A binder for this site on a DUF4265 domain-containing protein from Actinomycetes has to satisfy several kinds of chemistry at once. A β-strand offers backbone groups for hydrogen bonding, hydrophobic side chains lie along it, and the nearby loops carry many charges, mostly negative. Covering the hydrophobic surface takes water away from polar neighbours, which then need new partners.

The target: MAEDILQVTIDGVTYVSHEDPAWRCEQNYMAMVDLAPFDLGGMFEQLWLRELDEGGGYEVCCIPFYAYGLALGDVVRRSGADTVGSLISKSGRRALRVFFAEPRPSVDSRSVLRGAVESAGLLSEWNGDRHVAIDVPDISVMQPVFDSVQGEIENGSAFWEWSDSKNFR

The starting design, a 74-residue minibinder: MAGFRITLNTETGTATIRTEDGEVVAENVDVADEVEIEYPSPDYPDDDPDYVVVQIVIQVDDGPISLILRRKRR

Backbone model:
């Protein structure tokens, strides 16, 4: 059982990081997204980025857990040395995020979802046992993933959202 | 994929570690090491002097936990 760090709070400021970024071998920089604009004040999400050869662009190498309007492969600028700045271009990918409430005794729907994501050949990152960000390069392959968690969504034991339900800036 | 939530107190040099559900598994344990490291990569010659990248090591019963993060300098 691998131990993951979901978040670190340092003197009242909370940082969420990506221990196992979806594009691990590509990243060479880490910068923060201030989550206050998304009603998560006091929180920052630290994204892994890859510096592109020209144009001052940085490619997002992880699937955002909390930030809105960003997805794997999007290109952003820096704001200073440590902060994600403006969005330059969209990759065309989306991210679906699923949050599970307390475990249910009948079926482990998290394992069912994980299996569906793997069977669909999709990348994902788990933030602990109850929060997953799923890379969606093409919505046409998502129906088995939607089906795998639909019951939990309808009965309120899980919630989902698209990362692009809000703009980044 | 068991997850931990970690709270650091920099005045006392201690950490509290909780499970994802909030159960305390270590309270006010000493931070074993906090070392400034050179990050980002060599292709980033300029860093904001107000920020540091640190590696933080916390000893727990099952061995050390370490993490790297960028934060504002104290």
């Amino acid at each position: 059982m691998a131990e993951d760090i979901l978040q670190v709070t340092i003197d009242g400021v909370t940082y969420v990081s990506h221990e196992d970024p979806a594009w691990r071998c590509e990243q060479n920089y880490m910068a923060m997204v201030d989550l206050a604009p998304f009603d998560l004040g006091g929180m920052f999400e630290q994204l892994w980025l890859r510096e592109l050869d020209e144009g001052g662009g940085y490619e997002v190498c992880c699937i955002p857990f909390y930030a809105y309007g960003l997805a794997l492969g999007d290109v952003v600028r820096r704001s200073g040395a440590d902060t994600v700045g403006s969005l330059i271009s969209k990759s065309g990918r989306r991210a679906l995020r699923v949050f599970f409430a307390e475990p249910r005794p009948s079926v482990d729907s998290r394992s069912v979802l994980r299996g569906a994501v793997e069977s669909a050949g999709l990348l994902s990152e788990w933030n602990g046992d109850r929060h997953v960000a799923i890379d969606v390069p093409d919505i046409s392959v998502m129906q088995p993933v939607f089906d795998s968690v639909q019951g939990e969504i309808e009965n309120g034991s899980a919630f989902w959202e698209w990362s692009d339900s809000k703009n980044f800036r | 994929m068991a997850g931990f939530r970690i709270t650091l107190n920099t005045e006392t040099g201690t950490a509290t570690i909780r499970t994802e559900d909030g159960e305390v598994v270590a309270e006010n344990v000493d931070v074993a090491d906090e070392v400034e490291i050179e990050y980002p990569s060599p292709d980033y010659p300029d860093d904001d002097p107000d920020y540091v990248v640190v590696q933080i090591v916390i000893q727990v019963d099952d061995g050390p936990i370490s993490l790297i993060l960028r934060r504002k300098r104290r």

All structures and changes in binding here come from computation, not measurement. Each variant is made from the best design so far, called the template, and compared with it.

At the start, the binder's first strand runs alongside the target: F4, I6 and L8 make backbone hydrogen bonds to the target's stretch from D4 to D11. The binder's I65, L67 and L69 together cover the target's I5, V8 and I10.

Predicted affinity for the target after D43R/S66L/R74M is reduced. In the template, binder R74 forms a salt bridge with target D11, S66 grazes target I5, and D43 has no lasting partner. Methionine cannot keep that bridge, which may contribute, but the variant cannot be placed reliably on the target. The starting design remains the template.

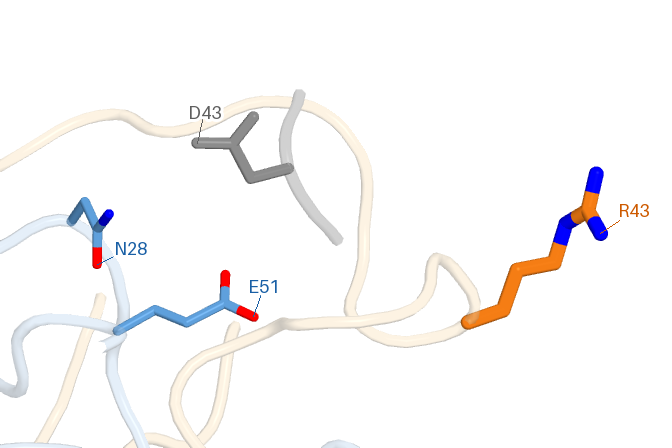
D43R laid onto the template's pose, with the old side chain gray, the new one orange, and target N28 and E51 blue. Only one of the repeated predictions is pictured each time, with dashes for its possible hydrogen bonds; the description keeps to bonds found in a majority of the models.

Variant I6L/L8I gives a predicted affinity gain and becomes the template. Both first-strand positions keep their backbone hydrogen bonds, with residue 6 still against target I5 and V8, and residue 8 against V8 and I10. The unchanged contacts do not explain the gain. Leucine and isoleucine differ in where they branch, so a subtle improvement in fit is plausible.

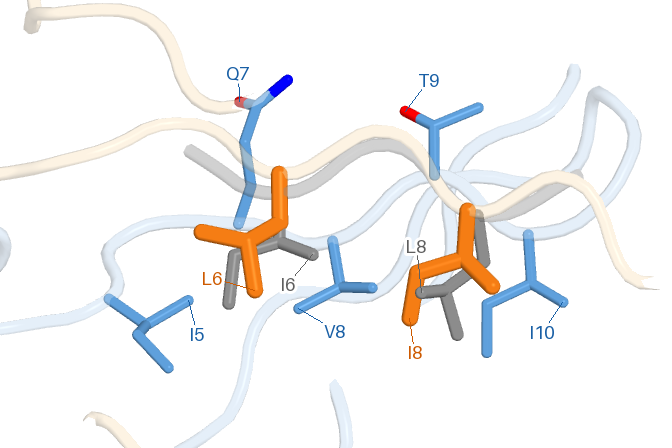
I6L/L8I beside target I5, Q7, V8, T9 and I10.

The computed affinity conferred by D21N/Y44I/R74E trails that of the template. Neutralizing binder D21 removes its salt bridge to target R130, although it also relieves a close approach to the negative E102. The other two loop positions have little or no contact before or after, while binder R5 loses its hold on target L6 and Q7. The missing bridge is one possible cause, and the mutations are dropped.

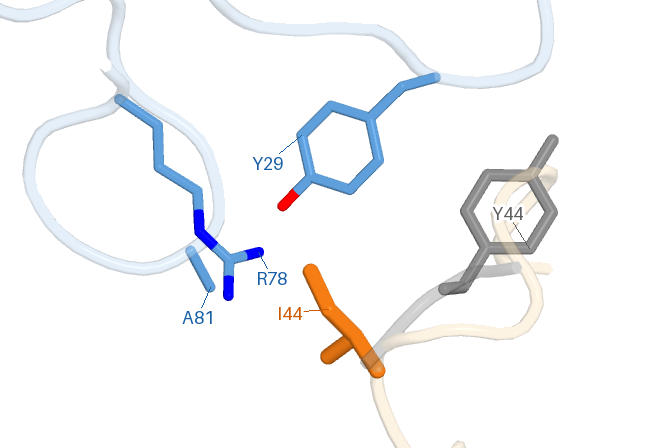
Y44I, with the old binder laid onto the new pose, and target Y29, R78 and A81.

With F4Y/P45I/L67F, predicted binding goes up, and all three mutations are kept. On the binder's sixth strand, L67 reaches only target I5 and V8, whereas the broader phenylalanine also meets Q7, Y15, V16 and S17. Binder I45 gains a backbone hydrogen bond with target N28, which proline did not make, and Y4 preserves the strand pairing. The ring's wider coverage is an attractive explanation, though its share cannot be separated.

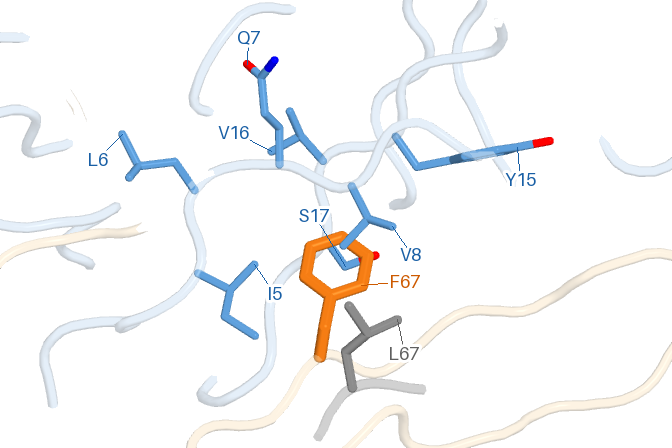
L67F among target I5, Q7, V8, Y15, V16 and S17.

Modelled affinity for the target after A2S/Y39P/I65V is improved, making this the template. Binder V65 keeps the contact with target I5 and adds E3 and D4, despite being smaller. Binder residue 2 trades a hydrogen bond to target D129 for backbone pairing with D4, and residue 39 stays out of contact. The target's N-terminal segment may now sit more closely against the binder.

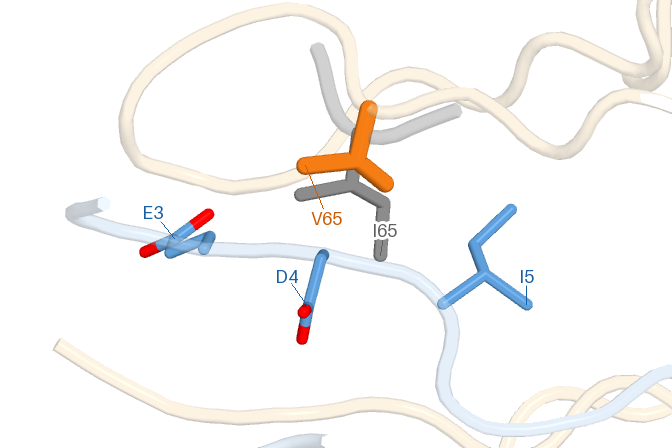
I65V next to target E3, D4 and I5.

Variant E20Q/D21P brings a large loss in predicted affinity and is set aside. In this binder loop, E20 accepts hydrogen bonds from the backbone of target D129 and R130, while D21 pairs with the charge of R130. Both kinds of interaction disappear, although Q20 still rests against target L6 and G128. The acidic pair seems to be worth more than any repulsion from D129, and proline may also distort the loop.

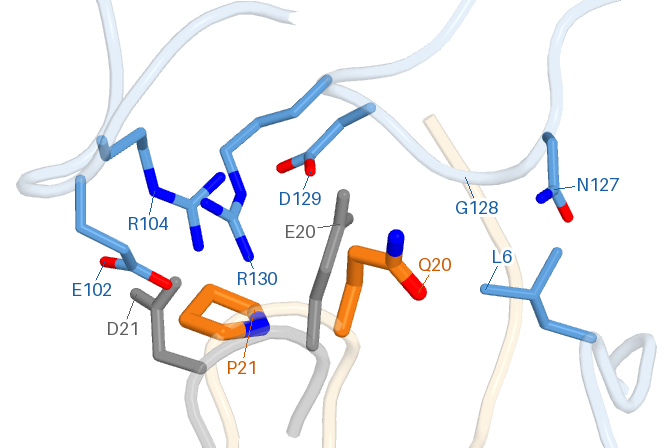
E20Q/D21P with target L6, E102, G128, D129 and R130.

The expected affinity conferred by I58L/G63Y/F67L falls far below that of the template, which stays in place. Binder residue 58 loses target I5, residue 67 loses the whole patch that its ring covered, and Y63 finds no stable partner. The binder shifts on the target. Since leucine at 67 made contacts in earlier designs, the damage may reflect the combination.

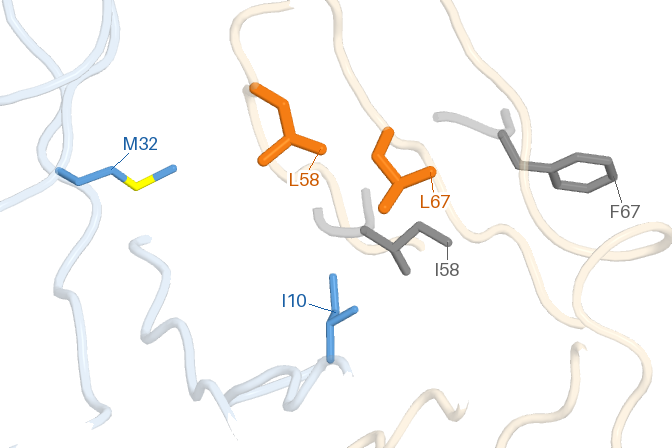
F67L and I58L, with the old binder laid onto the new pose, and target I10 and M32.

With L6Y/I8A/D62N, predicted binding goes down sharply, and the template is retained. Binder L6 and I8 lie against target V8 and I10 along the paired strands, and D62 sits near the similarly charged target E3. The variant has no dependable bound structure. Tyrosine may crowd one site while alanine underfills the next, outweighing any benefit of removing the charge.

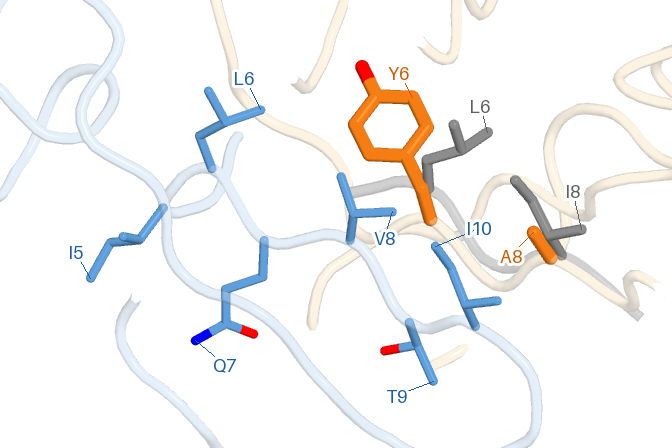
L6Y/I8A along target residues I5 to I10.

Predicted affinity for the target after I56K is greatly reduced, so isoleucine stays. From the binder's fifth strand, I56 touches target V8; with lysine, no convincing complex emerges. Here a single mutation is responsible. The likely reason is the cost of burying a charge in hydrophobic surroundings, which could disturb the binder's own fold as well as the interface.

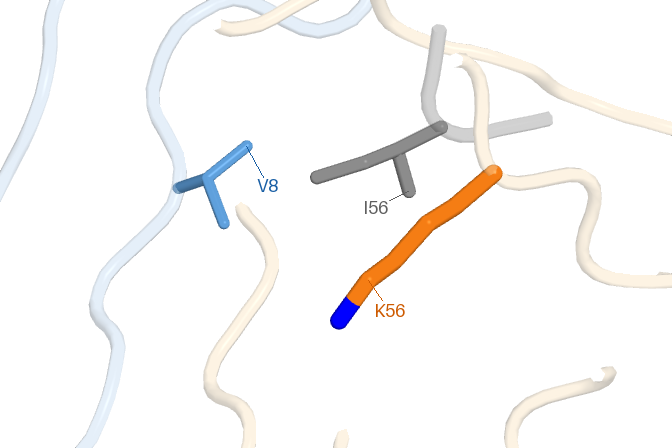
I56K and target V8.

Variant D47L yields a predicted affinity gain and is carried forward. The aspartate in this binder loop only brushes target Y29, whereas leucine lies against N28 and E51 and makes a backbone hydrogen bond with N28. Removing a negative charge near target E51 plausibly lets the loop settle. Farther away, binder D21 gains a salt bridge to target R104, and the backbones of F67 and I68 gain hydrogen bonds to target E19 and Q46, respectively.

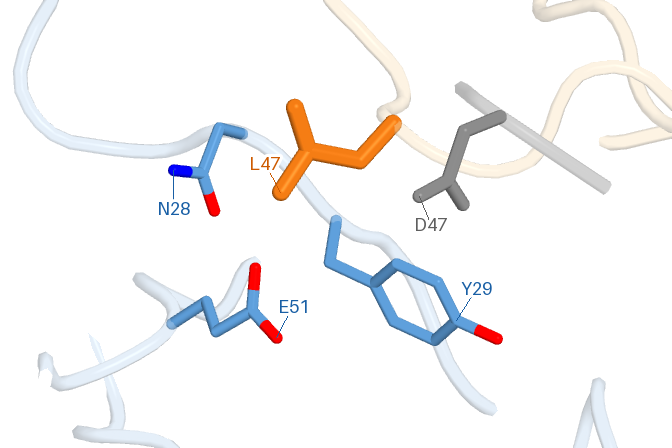
D47L near target N28, Y29 and E51.

The modelled affinity conferred by T10Y/S66Q trails the template's by a wide margin, and neither mutation is kept. Binder T10 hydrogen-bonds to target D11, and S66 to target E19, so each sets a small hydroxyl side chain beside a carboxylate. Their replacements can also donate hydrogen bonds but may be too long for these spaces. The variant's placement is too uncertain to confirm this.

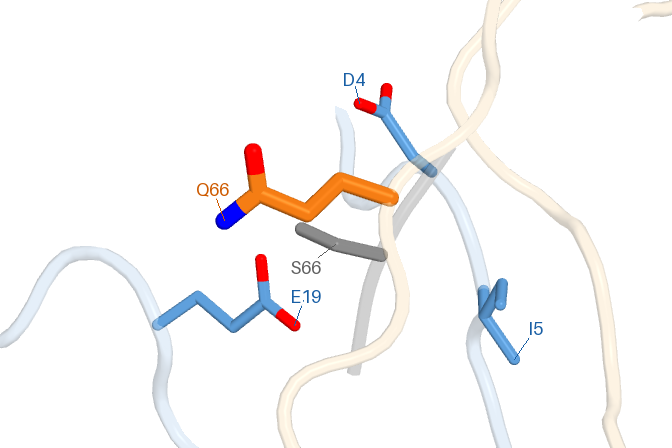
S66Q laid onto the template's pose, with target D4, I5 and E19.

What happens to predicted binding with R70W is that it drops steeply, so arginine remains. On the binder's sixth strand, R70 lies against target Y29 and M30 and hydrogen-bonds to Y29 and to the backbone of M30 and A81. Tryptophan keeps the packing and a main-chain bond to target Q46 but loses those other hydrogen bonds. Bulk apparently cannot replace the several donors of a guanidinium group.

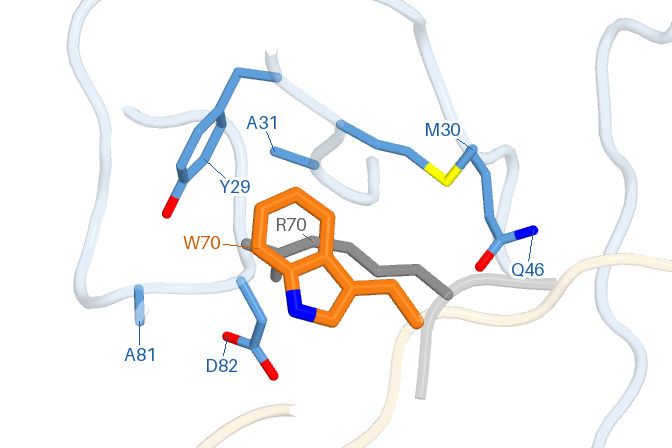
R70W among target Y29, M30, Q46, A81 and D82.

Computed affinity for the target after E11G/I58M/R70I is much reduced, leaving the template unchanged. Binder E11 has only a glancing contact with target D11, I58 meets target I5, and R70 holds the network just described. No trustworthy arrangement is found for the variant. Isoleucine has no side-chain donors, which fits the tryptophan result, but the other mutations may add to the loss.

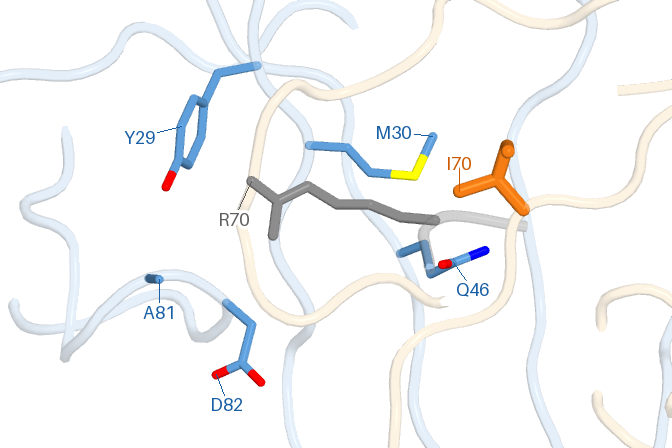
R70I laid onto the template's pose, with target Y29, M30, Q46, A81 and D82.

Variant L6F/I56V/V65L shows a large predicted affinity loss and is discarded. In the template, binder L6 contacts target V8, I56 lightly touches I5 and V8, and V65 meets D4 and I5. All three replacements are hydrophobic, yet the binder no longer has a well-defined position. This suggests that shape matters in this cluster as well as hydrophobicity.

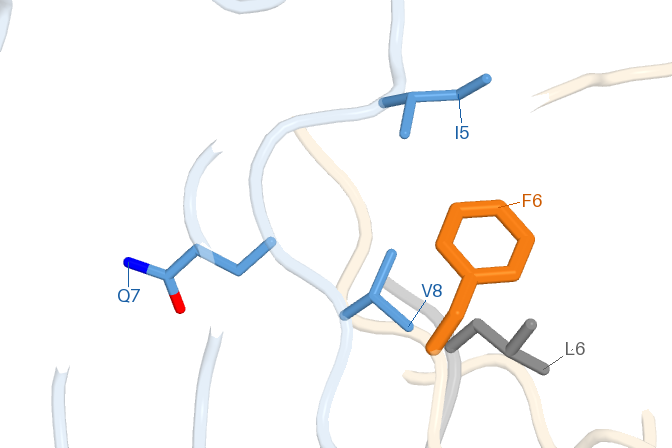
L6F beside target I5, Q7 and V8.

The predicted affinity conferred by R5N/Y51E/V65K is below that of the template, which is kept. The shorter binder N5 loses arginine's hydrogen bond to target Q7, and K65 stays by target D4 but gives up I5. Binder residue 51 moves from target A81 and D82 to Y29 and M30, bonding to the M30 backbone. That new bond seems not to repay the losses, which include the bridge from binder D21 to target R104.

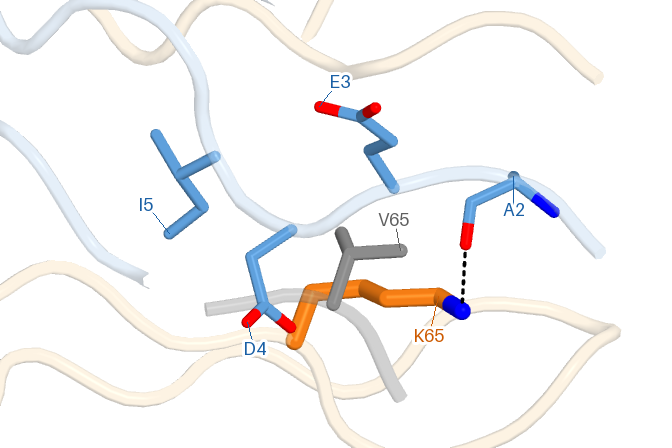
V65K with target A2, E3, D4 and I5.

With I8L/V65L, modelled binding goes down, and the template stands. Binder L8 keeps the strand pairing and the contact with target I10, while L65 keeps target D4 and I5 and adds E3. These local contacts do not explain the decline. However, binder S66 and F67 both lose hydrogen bonds to target E19, so a larger residue at 65 may displace its neighbours.

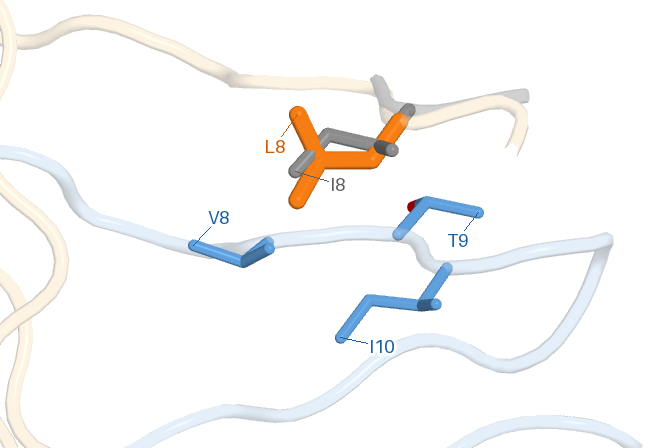
I8L beside target V8, T9 and I10.

The best design overall is the template that emerges from D47L. It carries A2S/F4Y/I6L/L8I/Y39P/P45I/D47L/I65V/L67F, has a confidently modelled interface, and is predicted to bind far better than the starting design.

Its sequence: MSGYRLTINTETGTATIRTEDGEVVAENVDVADEVEIEPPSPDYIDLDPDYVVVQIVIQVDDGPVSFILRRKRR

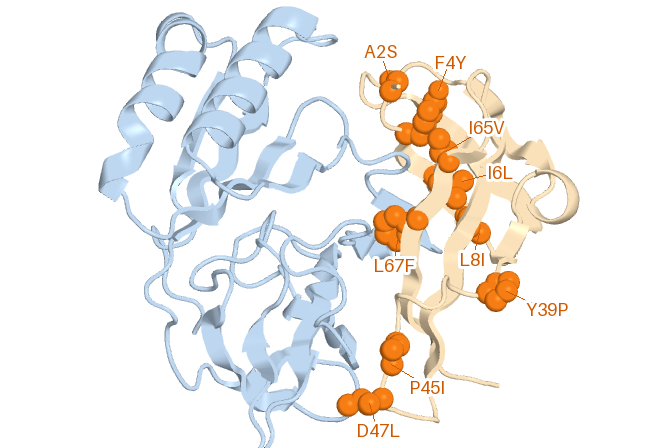
The whole final complex, with the target pale blue, the binder pale orange, and side chains that differ from the start as orange spheres.

For this target, the predictions favor a binder that pairs a strand with the target's D4 to D11 segment and surrounds it with closely fitted hydrophobic side chains. The preferred binder set is leucine at 6, isoleucine at 8, 56 and 58, valine at 65 and phenylalanine at 67, although most of these are tested only in combinations. In the binder loop facing target N28 and E51, leucine at 47 is favored over aspartate.

Around this core, the predictions favor specific polar partners on the binder: arginine at 70 for target Y29 and nearby backbone, arginine at 5 for Q7, small hydroxyl side chains at 10 and 66 for D11 and E19, and acids at 20 and 21 for the R130 loop and R104. The clearest things to avoid, each isolated by a single mutation, are lysine at 56 and tryptophan at 70. The combined variants also argue against neutralizing the acidic loop or resizing the side chains that fit against the target's strand.